# Shaping a minibinder for a pyridoxamine 5'-phosphate oxidase family protein

A tryptophan on a strand stands out in this binding site, among the aliphatic side chains of a helix and a scattering of arginines. It belongs to our target, a pyridoxamine 5'-phosphate oxidase family protein from Thermomonosporaceae.

Target sequence: MHADADASSELEVLDEAVCRVLLRSVPIGRVVFTHQALPRIQPVPFALDGDDVVIRVPAGSTLAAAARDAIVAFEVDDYDAVRRTGWSVVVVGRAHRVTSPEKIAELRDLGLRTWTPGPGPGEGYIRIVPEILSGRRIRGRDLRP

The starting minibinder, 63 residues long: DEDEDDFTEEERFLLGIFRKFISKYPENKDPKLIKELFEEIEDAFPGISKDRIKRIYEFAKNR

A model of the two together, with the target as the first chain:
Amino acid sequence: MHADADASSELEVLDEAVCRVLLRSVPIGRVVFTHQALPRIQPVPFALDGDDVVIRVPAGSTLAAAARDAIVAFEVDDYDAVRRTGWSVVVVGRAHRVTSPEKIAELRDLGLRTWTPGPGPGEGYIRIVPEILSGRRIRGRDLRP
Amino acid sequence: DEDEDDFTEEERFLLGIFRKFISKYPENKDPKLIKELFEEIEDAFPGISKDRIKRIYEFAKNR
């Protein structure tokens, strides 16, 4: 954090509405979950279905195994290291596998795009239902000439 | 012909959001996606008028 900026405005807590906008603006987030009593962090492409975070996962993955109505976190951010500005948003909520064939078809029709191909047949979806949505931004100094 | 230097800090924050969104959907032709984004932005940034939000978006598209 930059010490010379307006100290009262350097770290800003974001309203939930701003957090929802920010979630829409980036394609990759990080799922934080517990597996065998250890924390795991996995970067993933994601989509939004309403307010819910939707992630395509391979069958048998540790993330798929952990998504049995468990509390997880999901984090997105965007930072400019040169200007030392940016923001982050964290979603905390229950994760579960999507099992309804009707819902799976709806998610496929959303046109969920991943930046990497999945491992092929046997993929499923995990839905994270937000229970806590929080965010903050780091404001830089005014850089206008 | 606005210059980025004419934007407030909050408007530059919104400009950055638009640039990321455009980069995420570079050839998006779905008018519903854009309309939904604008509605959420209007809710999230009540201090920026609808007309100003649109101007910032057009700036992001061209710059």

The binder's first helix sets F13 against that tryptophan, target W87, while its second helix lies along target A17, V18, V21 and R24. Each candidate mutates the baseline, the best design so far, and is compared with it. All structures and outcomes here come from computation, and none reflects a measured affinity.

## R12E+F21N+K24L

What happens when three positions in the first helix change together? Binder R12 sits near the like charge of target R144, and F21 only grazes the target. Binder K24 hydrogen-bonds to the backbone of target R24 and V26 and rests against V26 and P27.

The candidate underperforms in silico. L24 keeps the packing but loses the hydrogen bonds, E12 has no steady partner, and N21 stays peripheral. Binder F13 also loses target V18. The missing hydrogen bonds are a plausible cause, though no mutation is isolated.

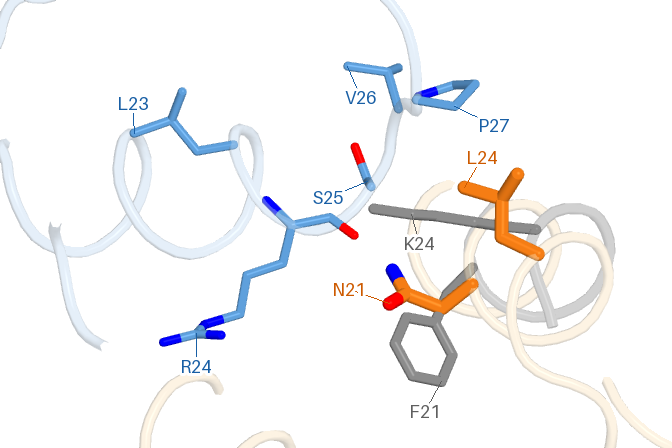
K24L and F21N beside target L23 through P27, with old side chains in gray, new ones in orange and target residues in blue. Throughout, dashed lines are the polar contacts of just the one model drawn; a bond that most other predictions lack is treated as absent in the text.

## D5Q+I17W+Y25W

How does the interface take extra tryptophans? Binder I17 lies against target V21 and L22. In the binder's loops, D5 has no lasting contact and Y25 brushes target R24.

The combination is predicted to weaken binding. W17 reaches target R24 and S25 as well, hydrogen-bonding to S25 and the V21 backbone, while Q5 and W25 hardly engage. However, binder F13 loses target V18 and binder K20 loses target S25, so the large ring at 17 may displace its neighbors.

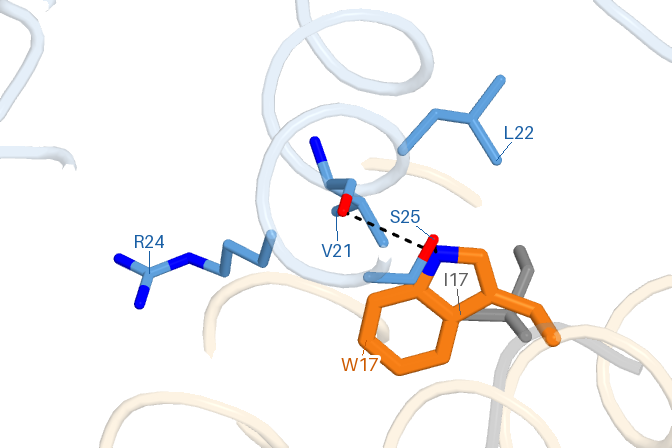
I17W with target V21, L22, R24 and S25.

## E40M

What does methionine do in place of a glutamate? E40, on the binder's second helix, leans on target R24 and forms a salt bridge with it.

E40M outperforms the starting design in silico and becomes the baseline. The salt bridge is gone, but M40 packs against target R20, V21 and R24. Arginine has a long hydrocarbon stem, and a flexible nonpolar side chain probably suits those stems and the adjacent valine.

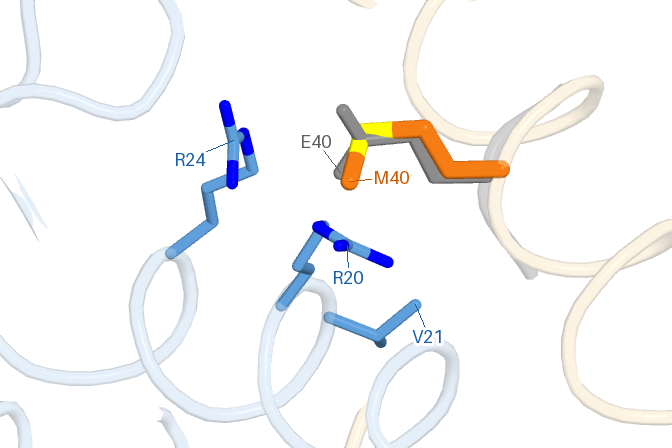
E40M beside target R20, V21 and R24.

## E9W+K20R+K24Y

What follows from larger side chains along the first helix? In this baseline, binder E9 forms a salt bridge with target R137 and touches R139. Binder K20 pairs with target D78 and touches S25, and binder K24 holds the target backbone.

Predicted binding is about unchanged, so the baseline stays. The pose shifts: W9 lies on target R139, binder R20 keeps the D78 salt bridge, and Y24 meets target V26, P27 and W115. Binder Y25 gains a hydrogen bond to the V26 backbone, and such gains may offset the lost polar contacts.

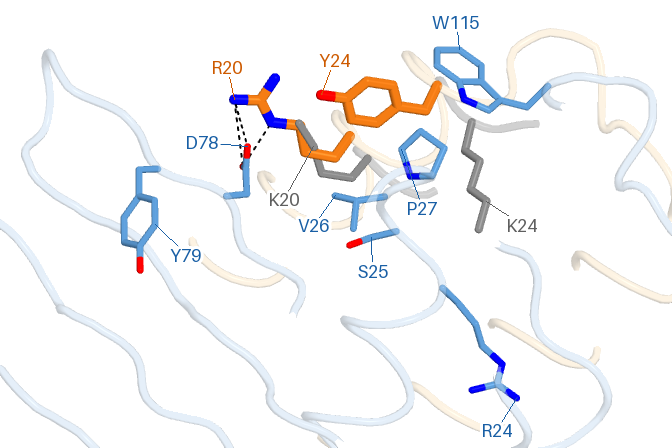
K24Y and K20R among target residues including V26, P27, D78 and W115.

## A44K

How does a long, charged residue fare at position 44? The small A44 of the binder's second helix sits against target A17 and V18.

This candidate underperforms by a wide margin in silico. K44 keeps those neighbors and adds a salt bridge to target D15, but binder I17, K24 and M40 lose target V21, P27 and R20, respectively. Binder E10 and R12 also end up near like charges. Making room for lysine appears to disturb the whole interface.

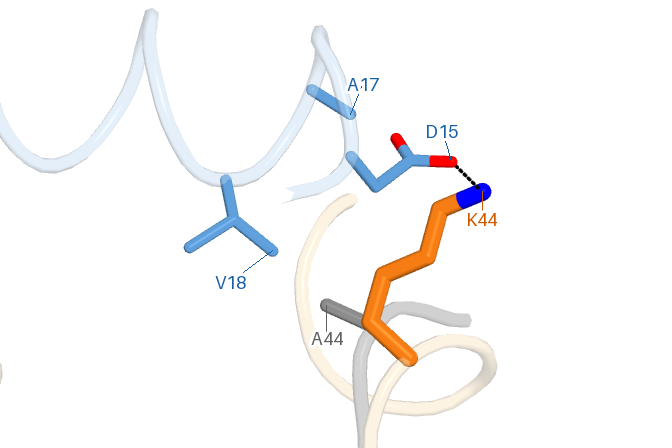
A44K near target D15, A17 and V18, with the old binder laid onto the new pose.

## K20R

Does it matter which positive residue occupies binder position 20? The lysine there contacts target S25 and forms a salt bridge with D78.

The swap makes little difference in silico and is not carried forward. Arginine reproduces both the packing and the salt bridge, suggesting that either long, positive side chain serves.

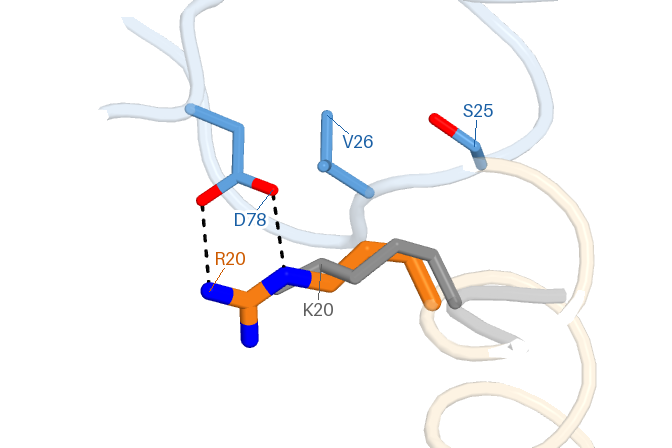
K20R with target S25, V26 and D78.

## E4I+E9A+K24D

What if two acids go and a lysine turns acidic? Binder E4, in a loop, has no steady contact. E9 engages target R137 and R139, and K24 bonds to the backbone of target R24 and V26.

These mutations are predicted to weaken binding sharply. The pose shifts, I4 and A9 make no lasting contact, and D24 retains only target P27. Aspartate cannot donate hydrogen bonds to backbone carbonyls as lysine can, although the lost salt bridge at position 9 may also contribute.

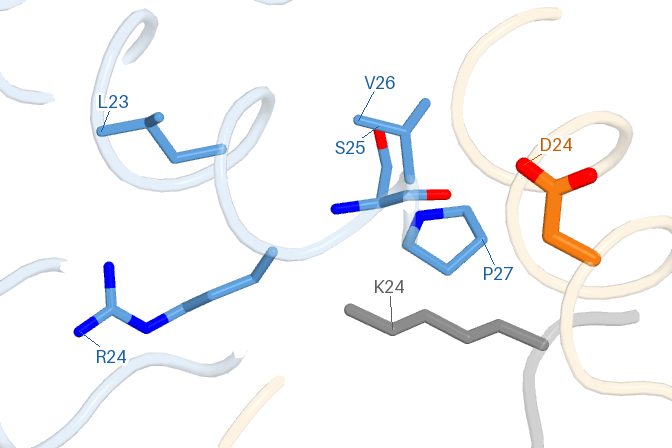
K24D alongside target L23 through P27.

## K20Y

What does an aromatic ring do at position 20? It replaces the binder lysine that touches target S25 and pairs with D78.

K20Y heavily underperforms the baseline in silico. Tyrosine settles against target S25 and V26 and leaves D78, while binder K24 loses its backbone hydrogen bonds. Since arginine is tolerated here, the positive charge probably matters, perhaps also by keeping K24 in place.

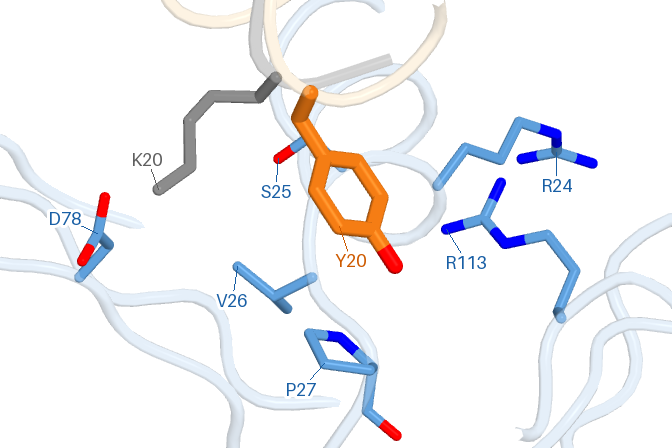
K20Y with target R24 through P27, D78 and R113.

## E9H+F21L+F45M

How does the binder respond to replacing an acid and two phenylalanines? Its E9 pairs with target R137, F21 skims target R24 and S25, and loop residue F45 rests on target V18.

A large weakening of binding is predicted. L21 now packs against target S25, but H9 scarcely reaches R137 and M45 has no stable contact. Binder E10 also approaches the like charge of target E12. Losing the salt bridge, the F45 packing or both could account for the result.

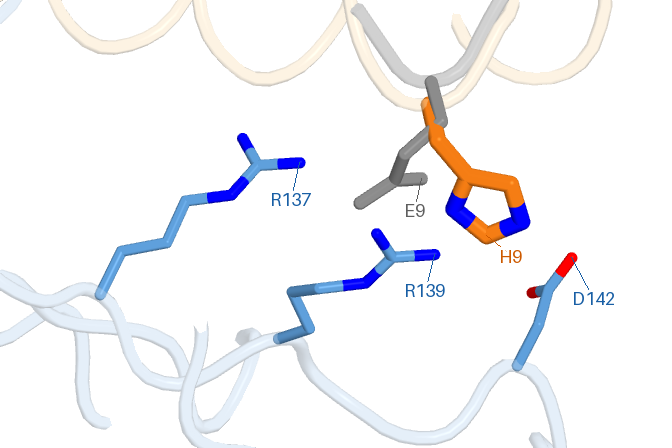
E9H near target R137, R139 and D142.

## I17Q

What comes of a polar side chain at position 17? The binder's isoleucine sits on the nonpolar target pair V21 and L22.

In silico, I17Q underperforms badly. Glutamine keeps L22 and hydrogen-bonds to target W87, but lets go of V21. Binder F13 loses target V18, and binder K24 loses its bond to the target R24 backbone. The new hydrogen bond seems a poor trade for a snug hydrophobic fit.

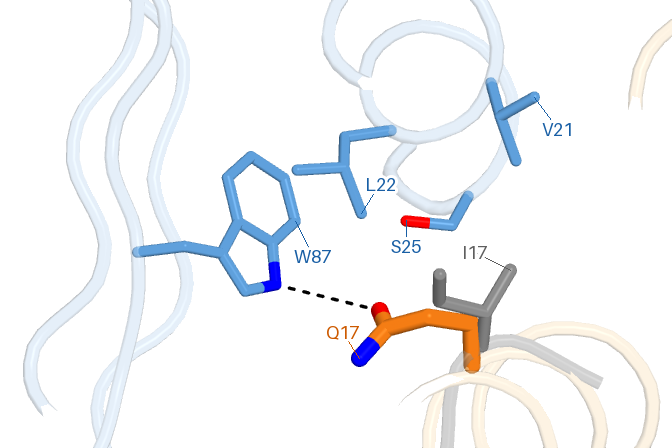
I17Q among target V21, L22, S25 and W87.

## F21A

What happens when binder F21 loses its ring? The phenylalanine makes only glancing contact with target R24 and S25.

The candidate roughly ties in silico, and the baseline keeps F21. Alanine just brushes S25, so the ring apparently contributes little to the interface.

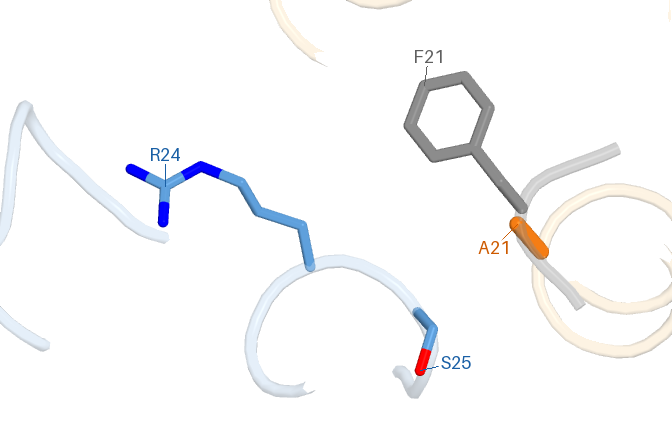
F21A beside target R24 and S25.

## K24R

How does arginine compare with lysine at binder position 24? K24 hydrogen-bonds to the backbone of target R24 and V26 while lying across V26 and P27.

Binding is predicted to stay about level, and the mutation is not kept. Arginine makes the same contacts, likely because it also carries hydrogen-bond donors on a long stem.

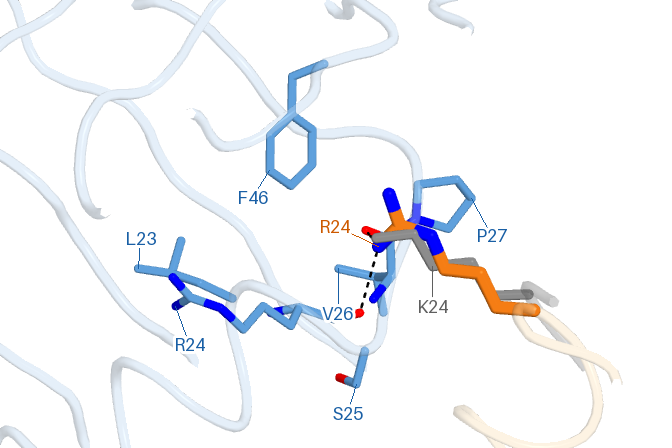
K24R with target L23 through P27 and F46.

## E9W+K20A+A44E

What is the effect of changing charges on both helices? Binder E9 and K20 form salt bridges with target R137 and D78, respectively, and A44 nestles against target A17 and V18.

This set is predicted to weaken binding greatly. No reliable pose emerges, so contacts cannot explain the result. W9 appears earlier in a level candidate, which casts more suspicion on the lost charge at 20 and the larger residue at 44.

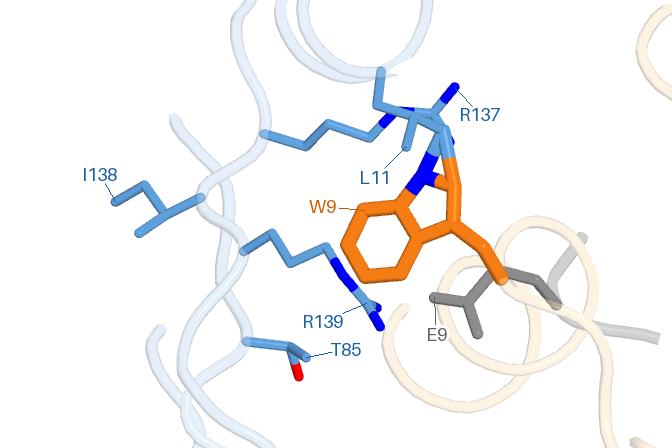
E9W with target L11, T85, R137, I138 and R139.

## E9D+L37M+I41V

What do three conservative swaps add up to? Binder E9 pairs with target R137 and leans on R139. On the second helix, L37 has no steady contact and I41 touches target V21.

The trio is predicted to strengthen binding and joins E40M in the baseline. D9 forms salt bridges with both R137 and R139. M37 reaches target V21, which V41 still touches and M40 gives up. Better charge pairing and rearranged packing are both plausible reasons, and this candidate cannot separate them.

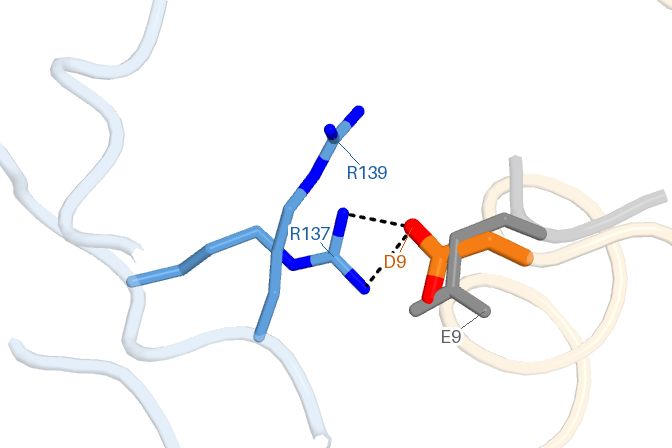
E9D beside target R137 and R139.

## K20V+F21L+K24G

How do smaller, uncharged residues fare along the first helix? Binder K20 pairs with target D78, F21 sits at the fringe, and K24 bonds to the backbone of target R24 and V26.

The candidate underperforms the new baseline severely in silico. V20 touches D78 without a salt bridge, L21 meets target S25, and G24 merely grazes target W115. Binder Y25 picks up the V26 backbone, but I17 loses target V21 and D9 nears the acidic target E12. Removing both lysines is the likeliest cause.

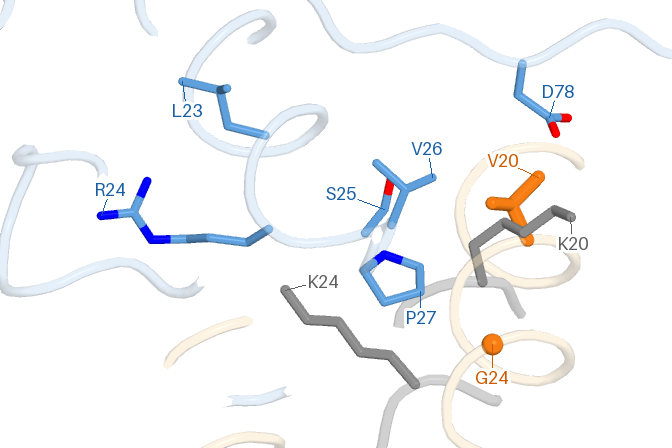
K24G and K20V with target L23 through P27 and D78.

## I17S+K20D+A44F

What results from changing polarity, charge and size at once? Binder I17 covers target V21 and L22, K20 pairs with target D78, and A44 abuts target A17 and V18.

Binding is predicted to weaken steeply, with no trustworthy pose from which to read contacts. Each mutation is suspect: serine removes hydrophobic surface, aspartate could repel D78, and phenylalanine may crowd the space that alanine fills.

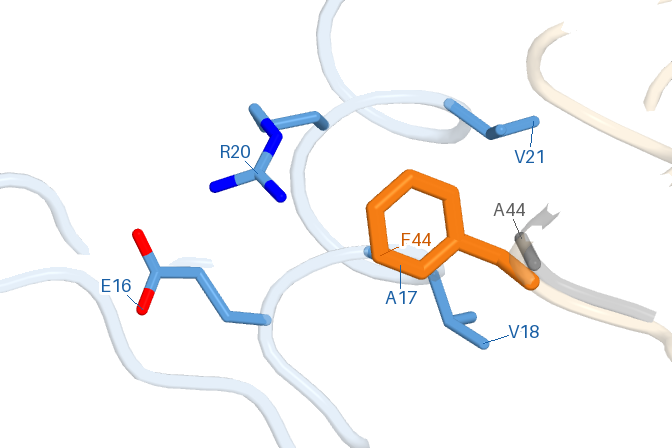
A44F near target E16, A17, V18, R20 and V21, with the variant laid onto the earlier design's pose.

## The final design: E9D+L37M+E40M+I41V

The best design overall is: DEDEDDFTDEERFLLGIFRKFISKYPENKDPKLIKEMFEMVEDAFPGISKDRIKRIYEFAKNR

It far outperforms the starting design in silico, and its interface is predicted with confidence.

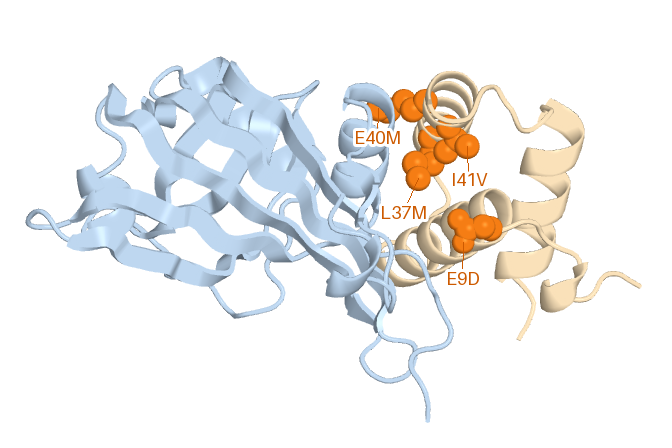
The whole final complex, with the target in pale blue, the binder in pale orange and side chains that differ from the start as orange spheres.

## What this target wants from a binder

The predictions favor a closely fitted hydrophobic center. Binder F13, never mutated here, contacts target L14, V18, L22, W87 and R137, while I17 covers V21 and L22. On the second helix, methionine at 40 suits target R20 and R24, and it is the only gain traced to a single mutation. Binder M37 and V41 meet target V21, a small A44 fits against A17 and V18, and F45 also rests on V18.

Around that center, the predictions favor specific polar partners: an aspartate at binder position 9 for target R137 and R139, lysine or arginine at 20 for D78, and lysine or arginine at 24 for the backbone of R24 and V26. Positions 9 and 24 have some latitude, since aromatics there hold level in one combination with a shifted pose. Binder position 21 can do without its ring.

The models argue against polar or very bulky residues at 17, losing the positive charge at 20, and large side chains at 44. A new hydrogen bond or salt bridge seems worth little on this target if it loosens the packing around V18 and V21.